User: What surface of the target does this nanobody cover? The target is a muconolactone Delta-isomerase family protein from Aurantimicrobium.

Target: MSEFMVISTFKPGTDMSDVMKVVEEEKLKVKELQAAGRMGQIFLAVPQGKVFINLDAEDAVAAEAAVKELPMSAWWDLEVFTLSGKA

Starting nanobody: QVQLQESGGGLVQAGGSLRLSCAASGRSIDFLIRGWYRQAPGKERELVATINFLGGRKYADSVRGRFTIARDNAKNTVYLQMNSLNPEDTAVYYCNATSLDLQEFEPYSYWGQGTQVTVSS

A model of the two together, with the target as the first chain:
Amino acid sequence: MSEFMVISTFKPGTDMSDVMKVVEEEKLKVKELQAAGRMGQIFLAVPQGKVFINLDAEDAVAAEAAVKELPMSAWWDLEVFTLSGKA
Amino acid sequence: QVQLQESGGGLVQAGGSLRLSCAASGRSIDFLIRGWYRQAPGKERELVATINFLGGRKYADSVRGRFTIARDNAKNTVYLQMNSLNPEDTAVYYCNATSLDLQEFEPYSYWGQGTQVTVSS
Repeated sequence: MSEFMVISTFKPGTDMSDVMKVVEEEKLKVKELQAAGRMGQIFLAVPQGKVFINLDAEDAVAAEAAVKELPMSAWWDLEVFTLSGKA
Repeated sequence: QVQLQESGGGLVQAGGSLRLSCAASGRSIDFLIRGWYRQAPGKERELVATINFLGGRKYADSVRGRFTIARDNAKNTVYLQMNSLNPEDTAVYYCNATSLDLQEFEPYSYWGQGTQVTVSS
């Protein structure tokens, strides 16, 4: 298991009214993944349209796949970063 | 707590213009969607215009081409420029904003108290 940060950026032209329809499903999936120890903290950078998601996963492909389990990922472009450690 | 305060309403002749402002105050607030709704007597409240945090704008068909929504993030204010007004635009205009509650991961909506716009013929 390694630690990752996935940076999720809302795509240009996203209709936020559609995103709001899946908020309850998003909450439930986040709680499920956090309870399973697969997902850590989530940080929001609303002015920049970004969501930072901490994950423990086997590799970067698995980290990305975990984020794609979230309904809101339908509107995101993802960047995956392997975390080397804390300074 | 967050408070929204509308200003700029009033009486205007048909064909005229008004600019509504909605200033947000209170705690540090990042809004997902900000906008304007209106309600004429005996009618349901209807969407007029919205702007999301990505800059995407939406307009009701009845105001497209005549109204423009804009924002000033430094002043935490959203504007509605209303041109070519006609009597059918007469209504109370309400400012609205939606944020995300980080603790509950829940959308949370805020409303102003409204400002009257009256368009005389």

Reply: It covers a hydrophobic patch formed by the target's F10, M16, M20, V23, L44, V46 and P47, bordered by the charged D15, E24, E26 and K27. Numbering runs sequentially along each chain, not by an antibody scheme. All structures here are computed models, and the binding outcomes are predictions drawn from them.

User: What does L32V do in the binder's CDR1?

Reply: It is expected to enhance affinity, and this mutant becomes the reference. Leucine touches the target's M20 and V46, while valine touches M16 and V46. The shorter side chain may fit better, although CDR3 gives up contacts with target L44 and K27.

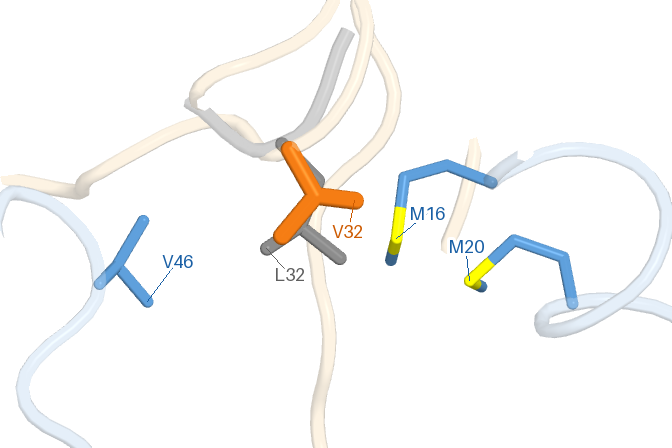
L32V near target M16, M20 and V46, with the old side chain gray, the new one orange and target residues blue. Dashes in these pictures mark polar contacts in a single prediction; some don't hold up in repeat predictions, and the text doesn't count them.

User: How about N52D in CDR2, with F105Y and P107L in CDR3?

Reply: The combination is predicted to be neutral, so the reference stays. Binder Y105 reaches target E26, K27 and V30, and binder L107 meets M20 and V23, where their predecessors made little contact. Position 52, however, loses its hydrogen bond to the target's T14 backbone, so gains and losses may cancel.

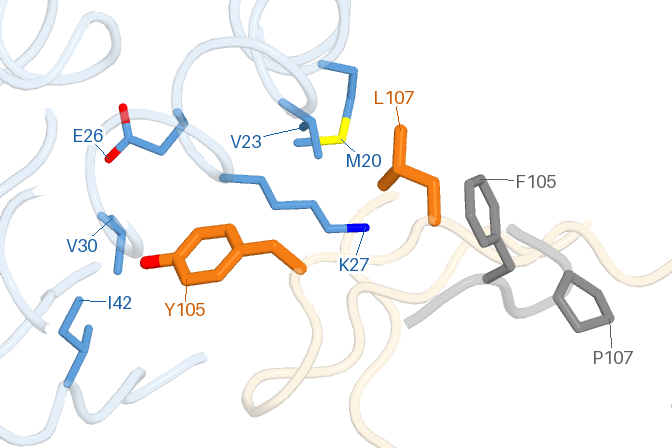
F105Y and P107L near target M20, V23, E26, K27 and V30, with the old binder laid onto the new pose.

User: And E104T in CDR3?

Reply: This mutant is less likely to bind, by the model. The glutamate's backbone hydrogen-bonds to target K27, whereas threonine only grazes it. Losing that bond, and a negative charge near the lysine, may explain the decline.

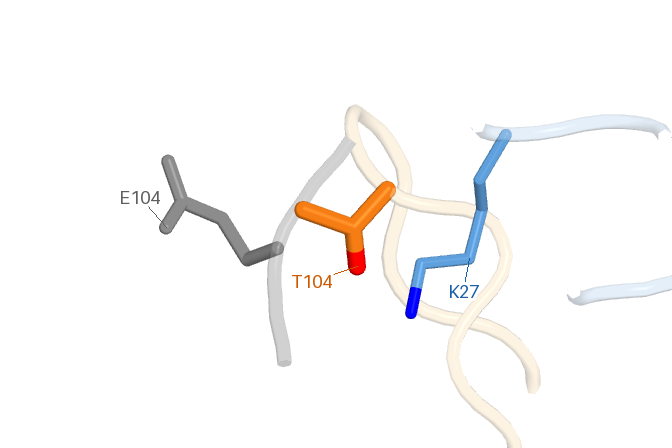
E104T beside target K27.

User: What about T98L and L102A, both in CDR3?

Reply: They are predicted to be strongly deleterious. In the reference, binder T98 rests against target M20 and binder L102 against M72. The mutant cannot be placed reliably, so its contacts are unknown.

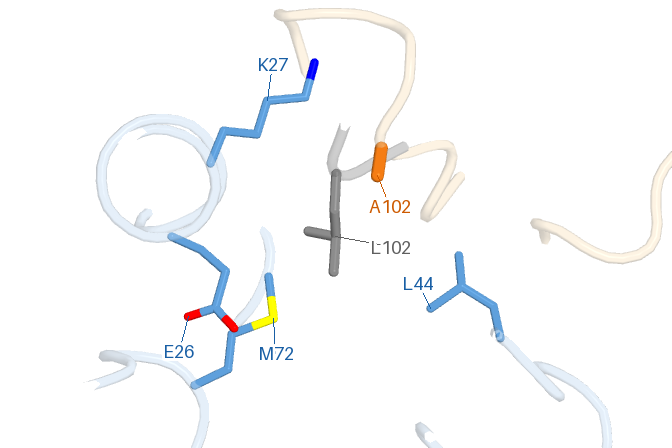
L102A near target E26, K27, L44 and M72.

User: Suppose D30E in CDR1 is paired with L102H?

Reply: That is expected to reduce affinity. Binder D30 lies against target V46 and P47, and glutamate lengthens it, while histidine puts a polar ring in place of the leucine touching target M72. The resulting pose is too uncertain to blame either.

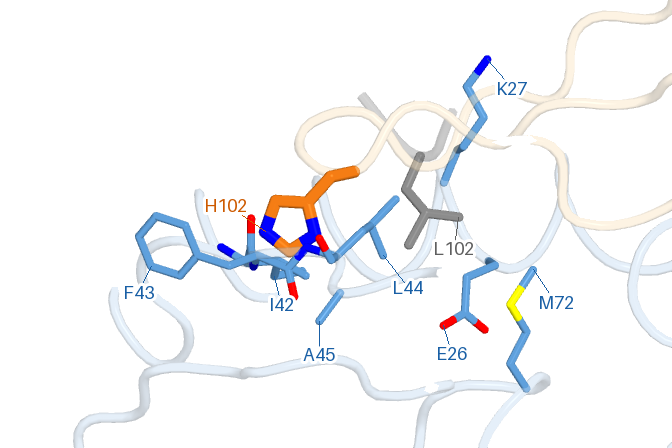
L102H near target I42, L44 and M72, with the mutant laid onto the earlier pose.

User: What happens with F53A in CDR2 plus E104T?

Reply: The pair is predicted to be damaging. Alanine removes a ring that contacts target F10, M16, V46 and G49, and no dependable pose emerges. Since E104T is unfavorable alone, the alanine's share is unclear.

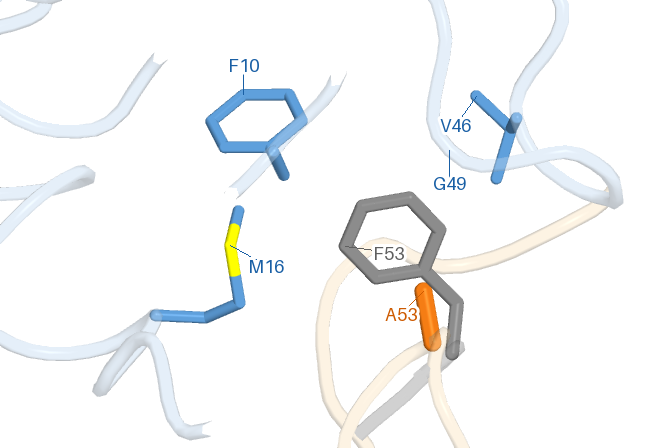
F53A near target F10, M16, V46 and G49, with the mutant laid onto the earlier pose.

User: And L100V with Y108F in CDR3?

Reply: By the model, binding becomes less likely. Binder L100 touches target M20, L44 and M72, and binder Y108 touches M20 and V23 while hydrogen-bonding to E24 and K27. A shorter side chain and a missing hydroxyl could both matter, but the new pose is unresolved.

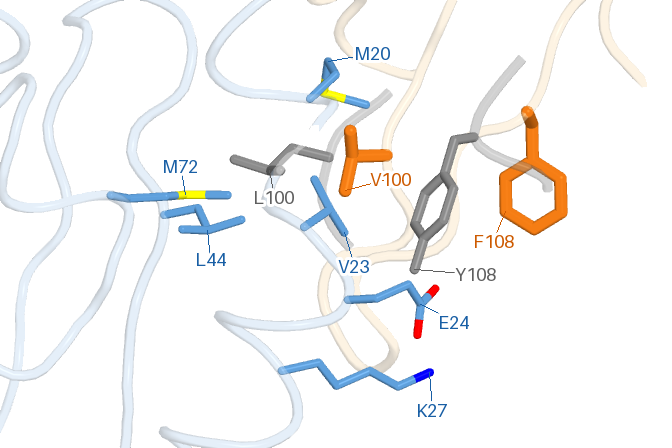
L100V and Y108F near target M20, V23, E24, K27, L44 and M72.

User: How do T98S, E104D and F105R fare?

Reply: They are predicted to be tolerated, with no gain to carry forward. Binder D104 trades the backbone hydrogen bond for salt bridges with target K27 and K31, consistent with an acid suiting this spot. Serine loosens the contact with target M20, and arginine finds no lasting partner where phenylalanine had only a faint one.

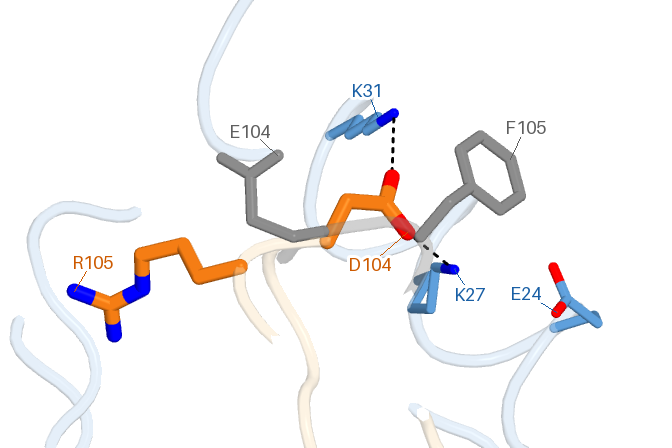
E104D and F105R near target E24, K27 and K31.

User: What of F53L with F105I?

Reply: A large reduction in affinity is expected. Both binder rings become branched aliphatic side chains, one from the site between target F10 and V46, the other from the fringe near E24 and K27. Without a trustworthy pose, the cause remains open.

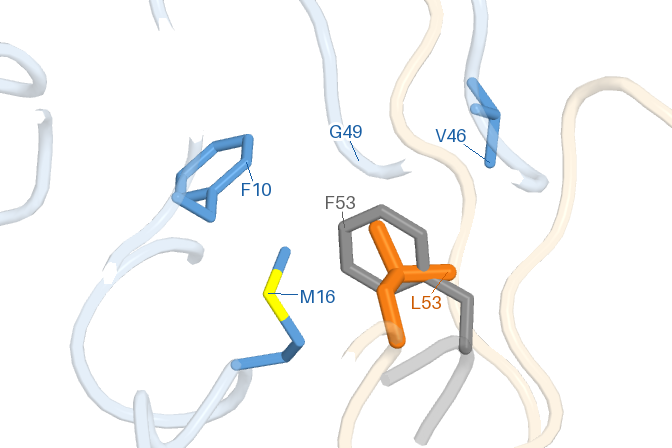
F53L near target F10, M16, V46 and G49.

User: And D30Y with L100F?

Reply: This mutant is far less likely to bind, by the model. Aromatic rings replace the aspartate beside target V46 and P47 and the leucine beside M20, L44 and M72. Crowding is plausible, though no reliable pose confirms it.

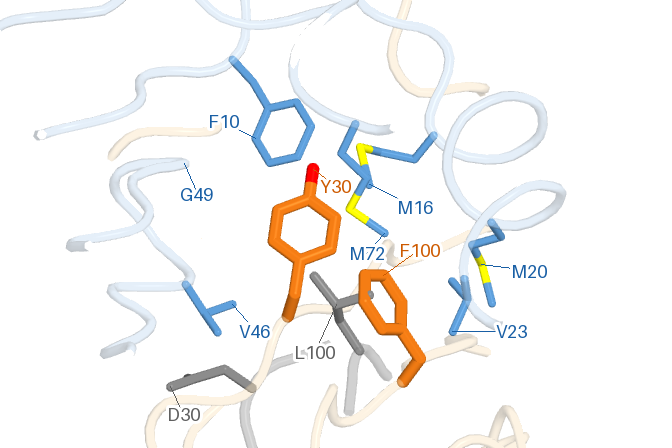
L100F and D30Y near target F10, M16, M20, V23, V46 and M72.

User: What does N52D do together with F53N?

Reply: The pair is predicted to be highly beneficial and becomes the reference. Binder N53 gives up the ring's broad contacts but stays against target V46 and hydrogen-bonds to its backbone, while binder L54 gains T14 and M16. Binder D52 keeps M16, loses the T14 bond and sits near the like-charged target D15.

The new backbone bond may anchor CDR2, something alanine and leucine side chains cannot do, but neither mutation is tested alone.

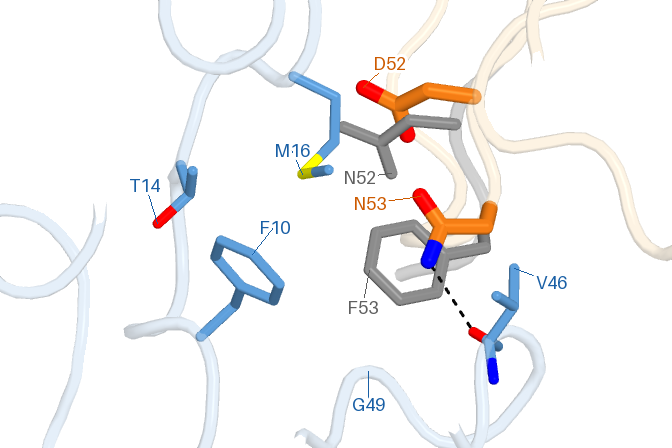
F53N and N52D near target F10, T14, M16, V46 and G49.

User: From there, what about V32M?

Reply: It is predicted to be severely damaging. Valine sits against target M16, whereas the methionine mutant has no dependable placement. Together with the leucine result, this suggests that binder position 32 suits a compact side chain.

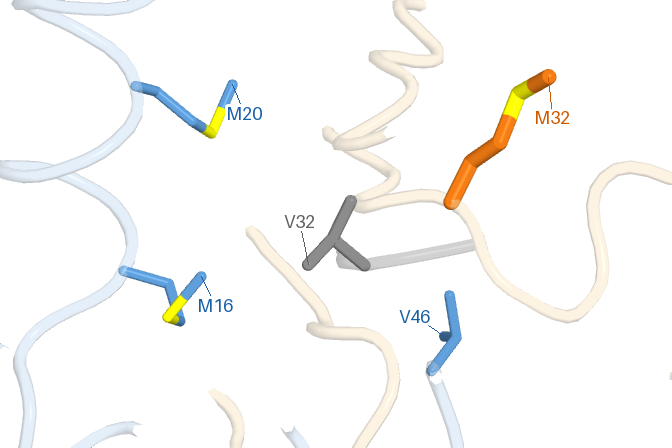
V32M near target M16, M20 and V46.

User: How about D30I, N53T and T98W?

Reply: Together they are expected to reduce affinity sharply. They remove the aspartate beside target P47 and the asparagine bonded to V46, and add a bulky ring where threonine just brushes M20. The pose is uncertain, and any of them could be responsible.

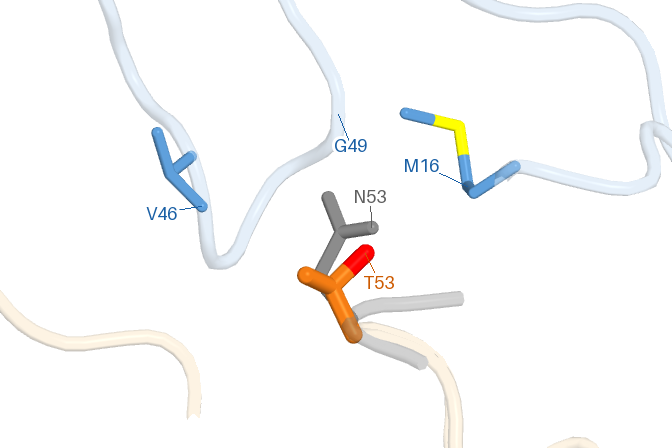
N53T near target M16, V46 and G49, with the mutant laid onto the earlier pose.

User: And T98F with Y108F?

Reply: Binding is much less likely, by the model, and no clear pose appears. Binder Y108 touches target V23 and hydrogen-bonds to K27, but phenylalanine lacks its hydroxyl. Every mutant that enlarges binder position 98 also fares badly, hinting at limited room, though each carries other mutations.

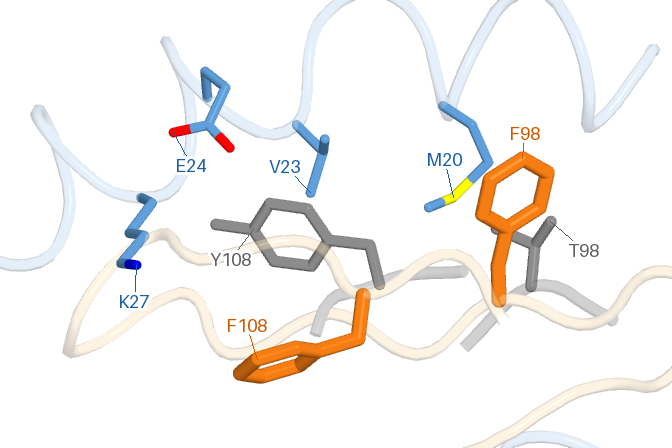
T98F and Y108F near target M20, V23, E24 and K27, with the mutant laid onto the earlier pose.

User: What follows from D52W, L102I and Y108Q?

Reply: The set is predicted to be highly deleterious. It enlarges the residue against target M16, reshapes the one against E26 and removes the ring against V23. Because the mutant's placement is unreliable, contacts cannot separate these effects.

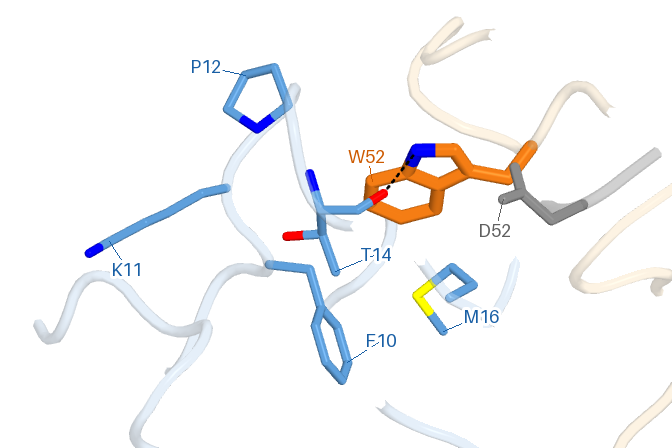
D52W near target F10, K11, P12, T14 and M16.

User: What about I33Q in CDR1 with L54M in CDR2?

Reply: Affinity is expected to fall steeply. Glutamine hydrogen-bonds to target S17 but loses isoleucine's contact with M16, and methionine keeps F10 and M16 but loses T14. Poorer hydrophobic cover around M16 may outweigh the new bond and the contacts gained elsewhere.

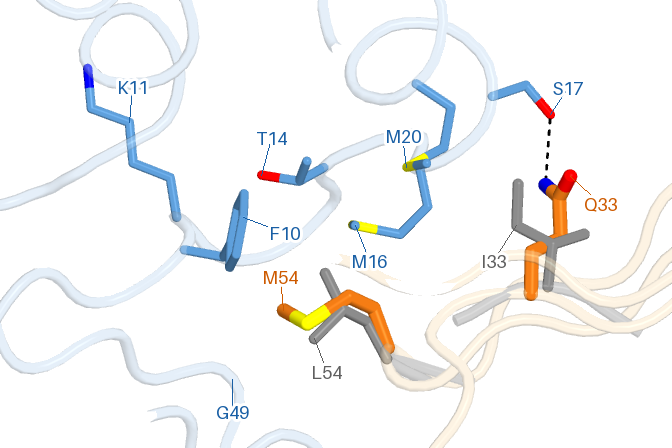
L54M and I33Q near target F10, T14, M16 and S17.

User: And G56K in CDR2, with L102D and F105Y?

Reply: This combination is predicted to be advantageous and becomes the reference. Binder K56 reaches target D15, where glycine had no stable contact, and its positive charge may suit that acid. Binder position 102 shifts from target E26 to L44, while Y105 lies against E26, K27 and I42, where phenylalanine only skimmed K27. F105Y also appears in a neutral mutant, and no single mutation can take the credit.

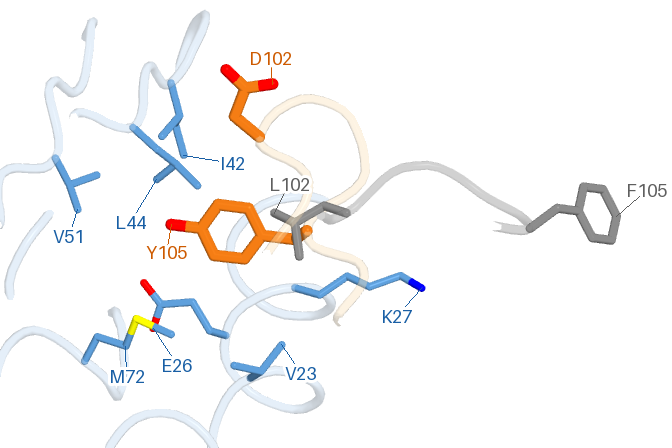
F105Y and L102D near target E26, K27, I42 and L44, with the old binder laid onto the new pose.

User: Which design is best overall?

Reply: That last mutant, carrying L32V, N52D, F53N, G56K, L102D and F105Y. Its interface is modelled with confidence, and it is predicted to be far more likely to bind than the starting nanobody.

Final nanobody: QVQLQESGGGLVQAGGSLRLSCAASGRSIDFVIRGWYRQAPGKERELVATIDNLGKRKYADSVRGRFTIARDNAKNTVYLQMNSLNPEDTAVYYCNATSLDDQEYEPYSYWGQGTQVTVSS

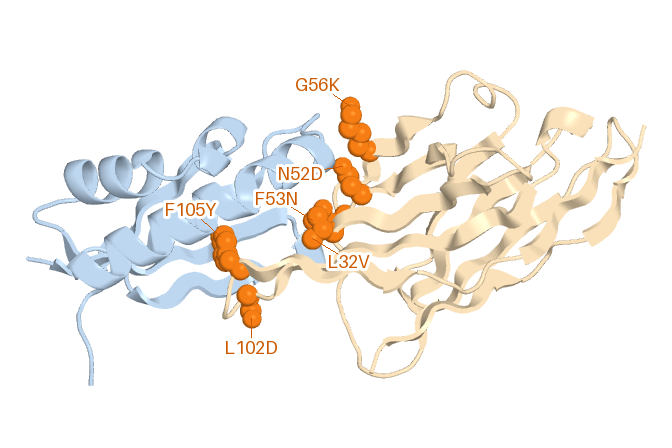
The final complex, with the target pale blue, the binder pale orange and side chains that differ from the start as orange spheres.

User: So what does this target want from a binder?

Reply: The predictions favor hydrophobic cover over the target's M16, M20 and F10, supplied by a compact V32, I33 and L54 on the binder, with L100 against target V23 and L44. Around that core, they favor binder N53 bonding to the V46 backbone, D52 bonding to the M16 backbone, and D30 beside V46 and P47. At the edges, the best model has lysines at binder positions 56 and 58 facing target D15, Y105 against E26, K27 and I42, and E106 paired with K27.

The clearest things to avoid are a longer side chain at binder position 32 and threonine in place of the acid at 104. Bulk at 98, replacing D30, L100 or Y108, and changing I33 and L54 together also look unfavorable, though that evidence comes only from combined mutations.